# Designing a minibinder against V-type ATP synthase subunit F

A phenylalanine in the N-terminal helix of bacterial V-type ATP synthase subunit F marks one end of this binding site. From there, a largely hydrophobic surface runs along the helix and across neighbouring strands. The binder has 65 residues and meets this target with two helices.

Target sequence: MKASRPRKFANACEIIIRKLSVMKIAIIGNPNSIKAFIALGVETFPIITREEGVDVLERIAKRDDLAAVFITENWAEELREALVMLESRALPAVVAIPSQLGPTGEGMRRLKRIVEQAVGSDILQT

Starting binder: PSEKAEKIIEPMMYNEADYIVVSRQLRELGDGPGIQILLDNLEQHYEGRQERLQKQLDEVRAAES

Here is the predicted structure of the unmutated complex.
């Protein structure tokens, strides 16, 4: 279970928070990796080729309305050189996420872990 | 605070604010496993960045004391 994040600057950030609250979130990845987020209405950038990825990153670099960009790990590695154009900036945050997000073994493993902690954590915590 | 320290403190403040805003927006979209994966990785990203910036700030303050 993840500990809560420190709130070192929460009150001092209030003006910045107001400014950022109108900004958007985008997700980059293969179509199958990100299709669940299309249904939720998150702005998505499906890519299949490196060239498409570079083009998307160049378009994102020209925008000023993105607070965060999530990118699947496989594309974060493939597009590392192009990502440099975003990494020097305060915004958007570029956050890598696992490549397999749908009803995969990862989601099932997390659910199984939660159930095991609820039912028999004393037996498993040695 | 010194000019060197301010160059570290400012990104720490922006990182905190961005985390708050993005996590709030993600929670407004839903609470399914896809959203939770984004939230978990977002948290790890910002915790890692704040730890690195805090270490840099500590080093600057030690050198200036």
């Amino acid at each position: 279970m993840k500990a809560s994040r420190p709130r070192k600057f929460a009150n001092a950030c209030e003006i910045i928070i107001r400014k950022l609250s109108v900004m958007k979130i985008a997700i980059i990845g293969n179509p199958n990796s990100i299709k669940a987020f299309i249904a939720l209405g998150v702005e998505t950038f499906p890519i299949i080729t490196r060239e498409e990825g570079v083009d998307v990153l160049e378009r994102i670099a020209k925008r000023d309305d993105l607070a965060a960009v999530f990118i699947t790990e496989n594309w974060a590695e493939e597009l590392r050189e192009a990502l440099v154009m975003l990494e020097s900036r305060a915004l958007p945050a570029v956050v890598a996420i696992p490549s397999q997000l749908g009803p995969t073994g990862e989601g099932m493993r997390r659910l199984k872990r939660i159930v095991e902690q609820a039912v028999g954590s004393d037996i498993l915590q040695t | 605070p010194s000019e060197k320290a301010e160059k570290i403190i400012e990104p720490m403040m922006y990182n905190e604010a961005d985390y708050i805003v993005v996590s709030r927006q993600l929670r407004e979209l839903g609470d399914g496993p896809g959203i939770q994966i984004l939230l978990d990785n977002l948290e790890q990203h910002y915790e890692g960045r704040q730890e690195r910036l805090q270490k840099q700030l500590d080093e600057v303050r030690a050198a200036e004391s």

All structures and binding effects described here are computed predictions, and none has been measured.

In the starting model, binder helix 1 stretches from target Phe9 to target Ile25 and Phe70, while helix 2 covers the area around target Phe37, Phe70 and Ile97. Each mutant is made from, and compared with, the working design: the best binder so far. All swaps are in the binder.

## 1. p.Met13Ala/p.Glu16Tyr

In the p.Met13Ala/p.Glu16Tyr mutant, predicted recognition of the target is poorer. Met13, in binder helix 1, lies against target Phe9, whereas the short alanine finds no lasting partner here. Position 16 has none as either glutamate or tyrosine. The binder shifts, and its Ala17 loses target Ile16. Reduced packing may contribute, but neither swap is tested alone. The starting binder remains the working design.

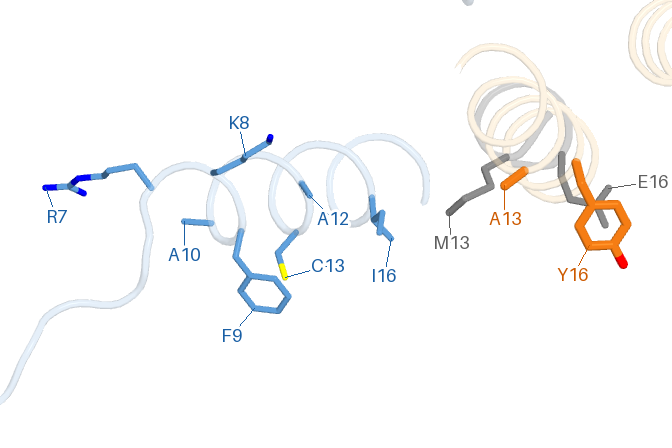
p.Met13Ala/p.Glu16Tyr near target Phe9, Cys13 and Ile16, with old side chains in gray, new ones in orange and target residues in blue. Only one of the repeated predictions is pictured each time, with dashes for its possible hydrogen bonds; some don't hold up in repeat predictions, and the text doesn't count them.

## 2. p.Glu16Tyr/p.Ile20Glu

The p.Glu16Tyr/p.Ile20Glu pair is predicted to make a far looser binder than the working design. Binder Ile20, in helix 1, only grazes target Ile17. In the mutant, neither new residue holds a contact, and the binder sits differently. A carboxylate may be unwelcome beside this nonpolar stretch, although its effect cannot be separated from the tyrosine's. Both swaps are dropped.

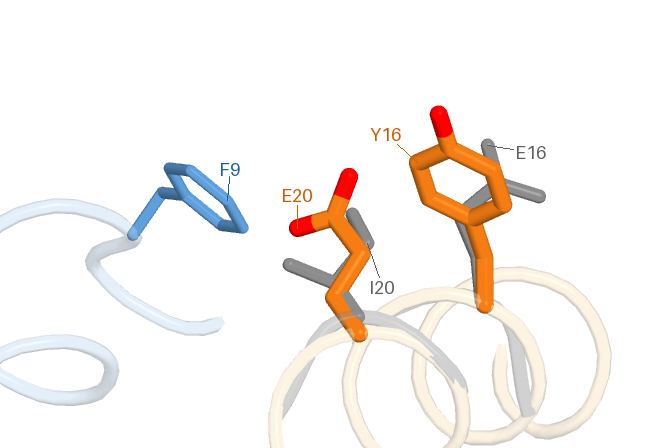
p.Glu16Tyr/p.Ile20Glu and target Phe9, with the old binder superimposed on the new pose.

## 3. p.Ile37Leu/p.Leu42Tyr

Introduced into this binder, p.Ile37Leu/p.Leu42Tyr is a large setback for modelled binding. In binder helix 2, Ile37 rests on target Pro98 and Leu101, and binder Leu42 meets target Phe70. The mutant cannot be placed reliably, so its contacts are unknown. Tyrosine's bulk and hydroxyl might fit poorly against the phenylalanine, or the altered branching at 37 might matter. Neither swap is kept.

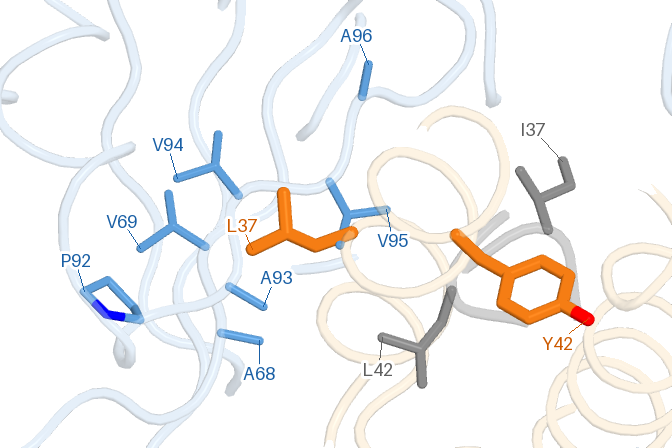
p.Ile37Leu/p.Leu42Tyr overlaid on the earlier pose, near target Ala68, Ala93 and Val95.

## 4. p.Val21Phe/p.Val22Leu/p.Leu26Arg/p.Ile37Tyr

The affinity of the p.Val21Phe/p.Val22Leu/p.Leu26Arg/p.Ile37Tyr mutant is estimated to be far lower than that of the working design. All the replaced residues make hydrophobic contacts. Binder Val21 meets target Ile17 and Leu20; binder Val22 meets target Ile25, Ala67 and Ala68; binder Leu26 meets target Ile25 and Phe70; and binder Ile37 meets target Pro98 and Leu101.

No dependable arrangement emerges for the mutant. Added bulk and a positive charge plausibly disrupt this nonpolar face, but no single swap can be blamed. The working design stands.

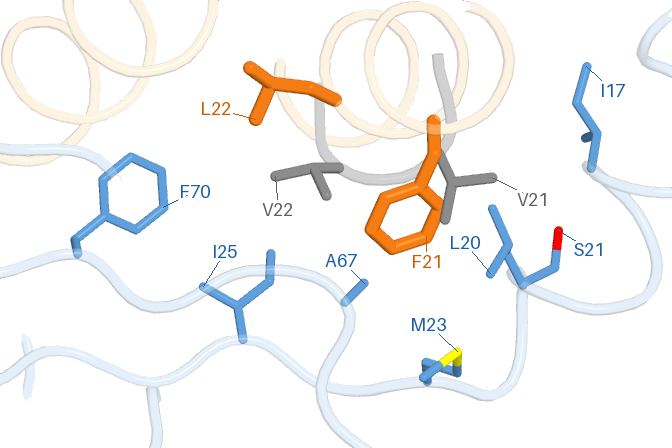
The p.Val21Phe/p.Val22Leu swaps overlaid on the earlier pose, with target Ile17, Leu20, Ile25 and Phe70.

## 5. p.Val21Leu

For p.Val21Leu, the predicted call is far worse. Binder Val21 spans target Ile17 and Leu20, while leucine keeps only Leu20. The binder moves, separating its Ala17 from target Ile16 and its Val22 from target Ala68. Since both side chains are hydrophobic, shape is the likely cause: compact, beta-branched valine seems to let helix 1 settle where the longer leucine does not. Valine stays.

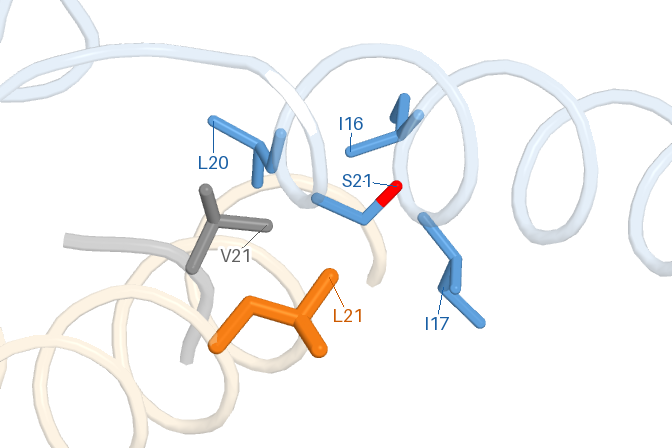
p.Val21Leu beside target Ile16, Ile17, Leu20 and Ser21.

## 6. p.Ala17Phe

Predicted affinity for p.Ala17Phe shows a steep decline from the working design. Binder Ala17, a turn before position 21, sits against target Cys13 and Ile16. Phenylalanine keeps Cys13 but trades Ile16 for target Ile17, which binder Val21 now loses. The ring appears to displace existing packing, suggesting that a small residue suits this meeting of binder and target helices. Alanine is retained.

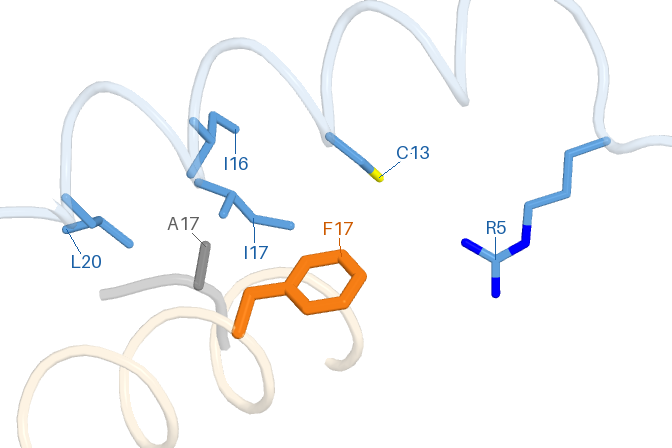
p.Ala17Phe among target Cys13, Ile16, Ile17 and Leu20.

## 7. p.Ile35Leu

In the p.Ile35Leu mutant, computed recognition of the target is much poorer. Ile35, in binder helix 2, touches target Leu40, and with leucine the binder's placement becomes uncertain. The side chains are isomers, so branching may matter at the interface or within the binder, but the contacts do not explain so large an effect. The swap is discarded.

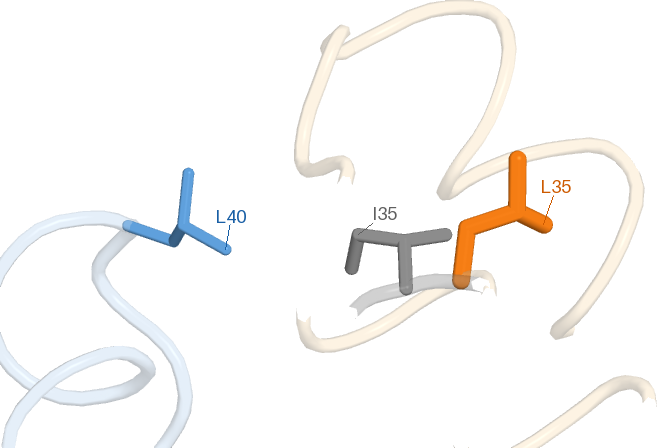
p.Ile35Leu superimposed on the earlier pose, next to target Leu40.

## 8. p.Ile20Trp/p.Glu47Val

Together, p.Ile20Trp/p.Glu47Val are expected to give a much looser binder than the working design. Binder Ile20 brushes target Ile17, and binder Glu47, in helix 2, has no persistent target partner. The mutant yields no trustworthy complex. Tryptophan could crowd the interface edge, and valine favors helices less than glutamate does, but these are only possibilities. Neither swap goes forward.

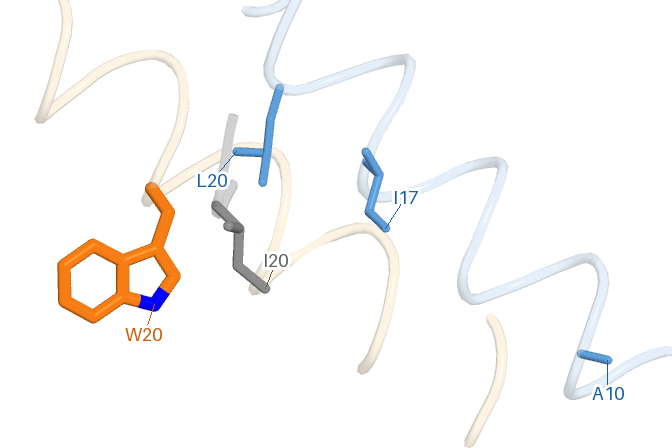
The p.Ile20Trp swap with target Ala10, Ile17 and Leu20.

## 9. p.Tyr19Glu/p.Ile37Phe

In this binder, p.Tyr19Glu/p.Ile37Phe is a major setback for predicted binding. Binder position 19 has no stable target contact before or after. At binder position 37, phenylalanine keeps target Pro98 and exchanges target Leu101 for Ile97.

The binder repositions, bringing its Leu29 onto target Gly41. Meanwhile, binder Tyr14 and Ala17 lose target Ile16, and binder Val21 loses target Ile17. The new contacts apparently fail to offset this loosening along helix 1, though which swap causes it is unresolved. The working design is unchanged.

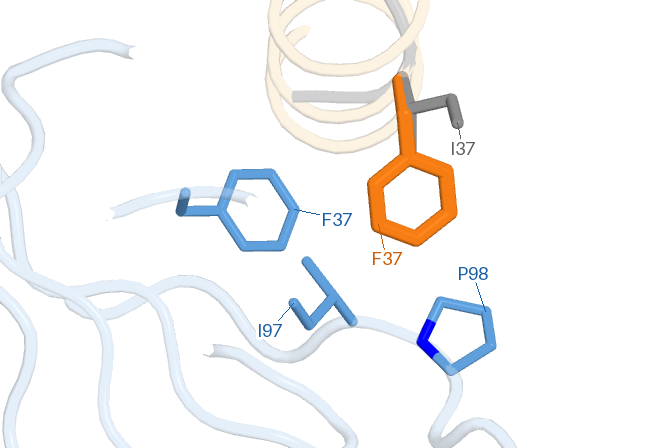
The p.Ile37Phe swap near target Phe37, Ile97 and Pro98, with the old binder overlaid on the new pose.

## 10. p.Leu38Lys

The p.Leu38Lys mutant's affinity is estimated to fall far below that of the working design. Leu38, in binder helix 2, nestles among target Ile27, Phe37, Phe70 and Ile97. With lysine, no convincing binding mode is found. Burying a charge without a polar partner is costly, which probably accounts for the result in this hydrophobic pocket. Leucine stays.

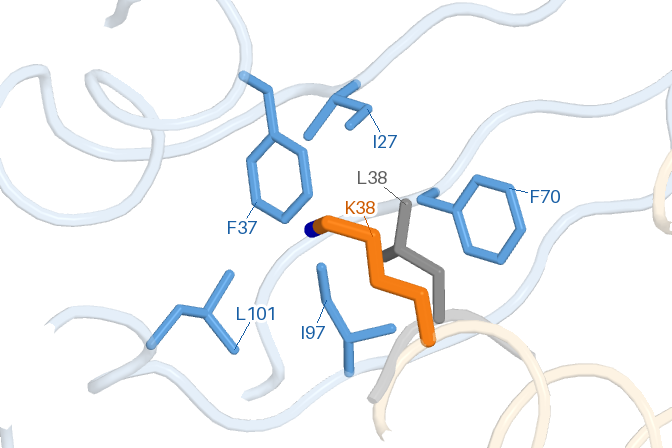
p.Leu38Lys overlaid on the earlier pose, amid target Ile27, Phe37, Phe70 and Ile97.

## 11. p.Gln36Met

For p.Gln36Met, the computed call is much worse. Gln36, in binder helix 2, makes no sustained contact with the target, yet the mutant cannot be positioned with any certainty. The contacts offer no explanation, and glutamine is kept.

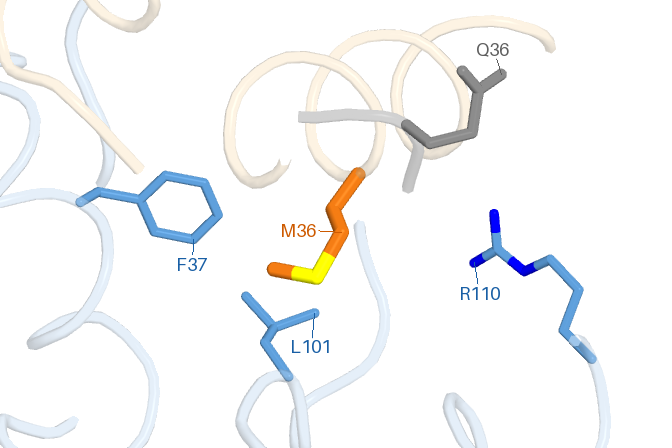
p.Gln36Met superimposed on the earlier pose, with target Phe37, Leu101 and Arg110.

## 12. p.Met13Ala/p.Asn41Ser

Predicted affinity for p.Met13Ala/p.Asn41Ser shows an improvement over the working design. Binder Ala13 keeps methionine's contact with target Phe9 and adds target Ala12. In helix 2, binder Ser41 lies against target Ile97, as asparagine does before the swap.

Smaller side chains may let the helices seat more comfortably. However, the same alanine appears in mutant 1, which fares worse, so it is not favorable in every setting, and serine is never tested alone. Both swaps enter the working design.

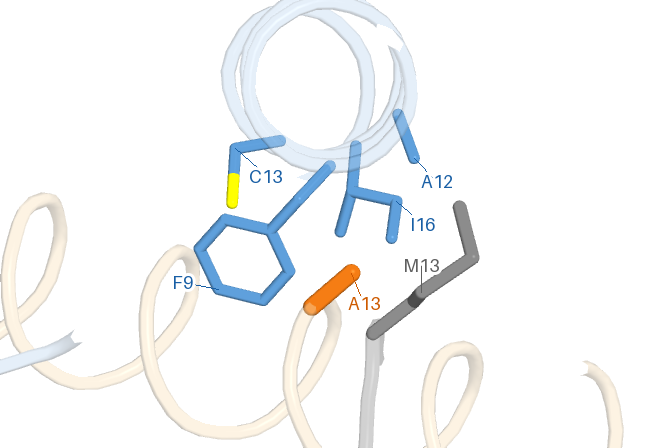
The p.Met13Ala swap beside target Phe9, Ala12, Cys13 and Ile16.

## 13. p.Glu10Met

In the p.Glu10Met mutant, modelled recognition of the target is better. Glu10, early in binder helix 1, has no regular target partner, whereas methionine just reaches target Ala12. A flexible, nonpolar side chain may suit this face of the target helix better than a charged one, though so faint a contact is only a partial explanation. Binder Met10 is carried forward.

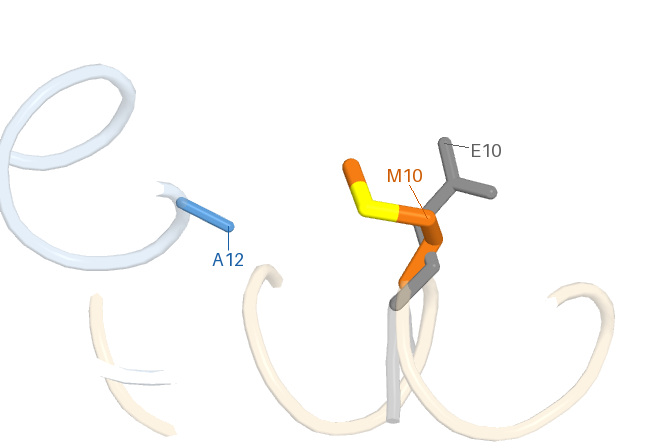
p.Glu10Met with target Ala12.

## 14. p.Ala13Val/p.Glu16Tyr/p.Asp18Ile/p.Gln25Lys

The p.Ala13Val/p.Glu16Tyr/p.Asp18Ile/p.Gln25Lys set is predicted to make a tighter binder than the working design. All of these swaps lie in helix 1. Binder Ala13 and, by this stage, Glu16 touch target Phe9; their replacements both meet target Cys13 instead. Binder Pro1 and Glu6 now pack against target Phe9, and Glu6 gains a salt bridge to target Lys8.

Binder Ile18 keeps aspartate's contacts with target Leu20 and Leu91 and adds target Ala93, plausibly a better match for these nonpolar neighbours. Like glutamine, binder Lys25 rests on target Ile25 and hydrogen-bonds to the backbone of target Met23. It also packs against target Ser21 and bonds to its backbone, as befits an amino group near carbonyl oxygens.

The credit belongs to the set, particularly as binder Tyr16 also occurs in the poorer mutants 1 and 2. All four swaps join the working design.

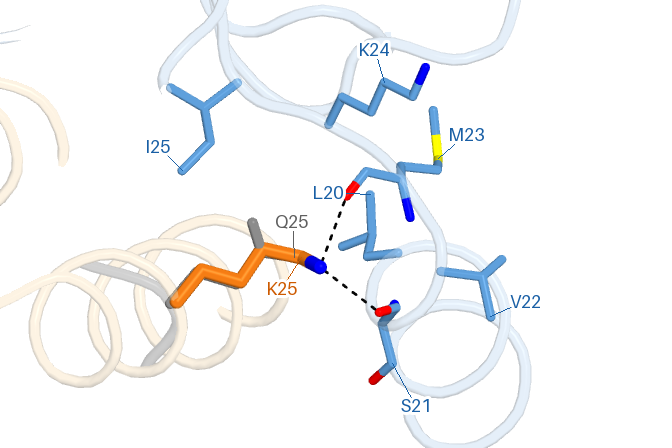
The p.Gln25Lys swap alongside target Ser21, Met23 and Ile25.

## 15. p.Pro33Gln

Introduced into this binder, p.Pro33Gln is a setback for predicted binding. Neither residue at this helix 2 position holds a target contact, but packing changes elsewhere. Binder Val13 gains target Phe9, and binder Tyr46 gains target Ala93. Binder Tyr16, Ile18 and Leu38 lose target Cys13, Ala93 and Ile27, respectively. Proline's rigid backbone may help set the geometry of helix 2, which would make the effect indirect. Proline is retained.

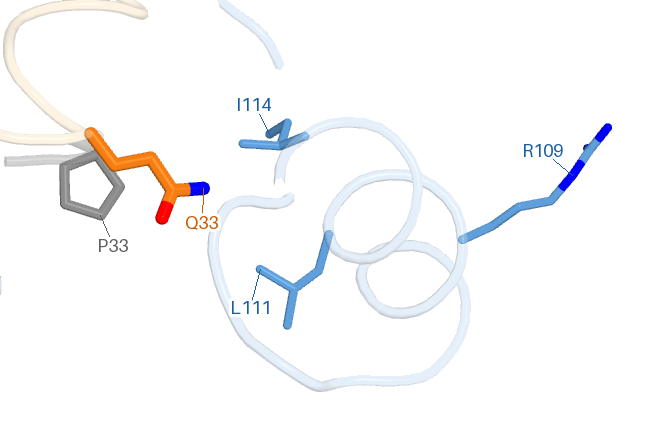
p.Pro33Gln with target Arg109, Leu111 and Ile114.

## 16. p.Ile9Val/p.Ile18Met/p.Arg24Lys/p.Leu26Tyr

The affinity of the p.Ile9Val/p.Ile18Met/p.Arg24Lys/p.Leu26Tyr mutant is estimated to be much lower than that of the working design. Beforehand, binder Ile9 touches target Phe9, and binder Ile18 sits among target Leu20, Leu91 and Ala93. Binder Arg24 hydrogen-bonds to target Ser21, and binder Leu26 leans on target Ile25.

The mutant has no reliable placement. Several changes of shape along helix 1 may add up, or one may dominate, such as the bulky tyrosine at 26. None is adopted.

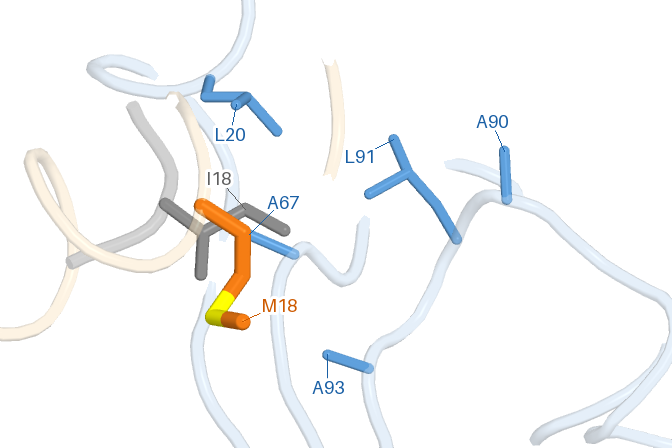
The p.Ile18Met swap near target Leu20, Ala90, Leu91 and Ala93.

## The best design

Mutant 14 is the best overall and is predicted to bind far better than the starting binder. Relative to that start, it carries p.Glu10Met/p.Met13Val/p.Glu16Tyr/p.Asp18Ile/p.Gln25Lys/p.Asn41Ser, and its interface is modelled with confidence.

Final sequence: PSEKAEKIIMPMVYNYAIYIVVSRKLRELGDGPGIQILLDSLEQHYEGRQERLQKQLDEVRAAES

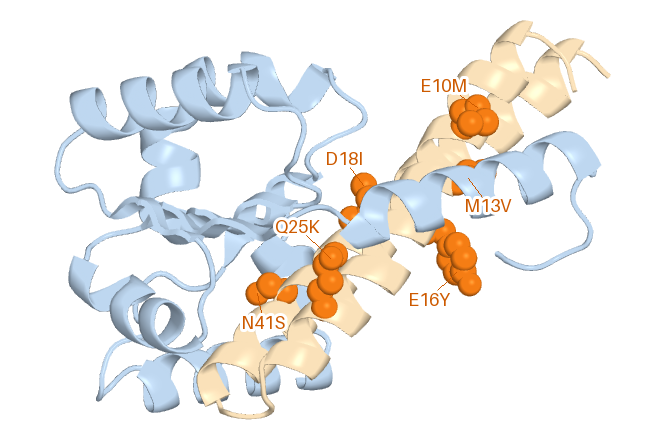
The whole final complex, with the target in pale blue, the binder in pale orange and side chains that differ from the start as orange spheres.

## What this target wants from a binder

The predictions favor a closely fitted hydrophobic face. In binder helix 1, that means Ile9 and Met10 around target Phe9, Tyr14 and a small Ala17 against target Ile16, and a compact Val21 across target Ile17 and Leu20. Aliphatic binder residues at 18, 22 and 26 cover the region of target Leu91, Ala68 and Ile25. In helix 2, binder Leu38 fills the pocket lined by target Phe37 and Phe70, supported by binder Ile35, Ile37 and Leu42.

Polar contacts complete the favored model. Binder Glu6 pairs with target Lys8, binder Arg24 and Lys25 hydrogen-bond around target Ser21 and Met23, and binder Gln44 and His45 bond to target Gln125 and the Val94 backbone, respectively. The evidence for binder Val13, Tyr16, Ile18, Lys25 and Ser41 comes only from combined swaps.

The predictions argue against an aromatic ring at binder position 17, a charge at 38, and even the conservative change to leucine at 21 or 35. They also favor keeping binder Pro33 and Gln36, although neither has a lasting contact with the target.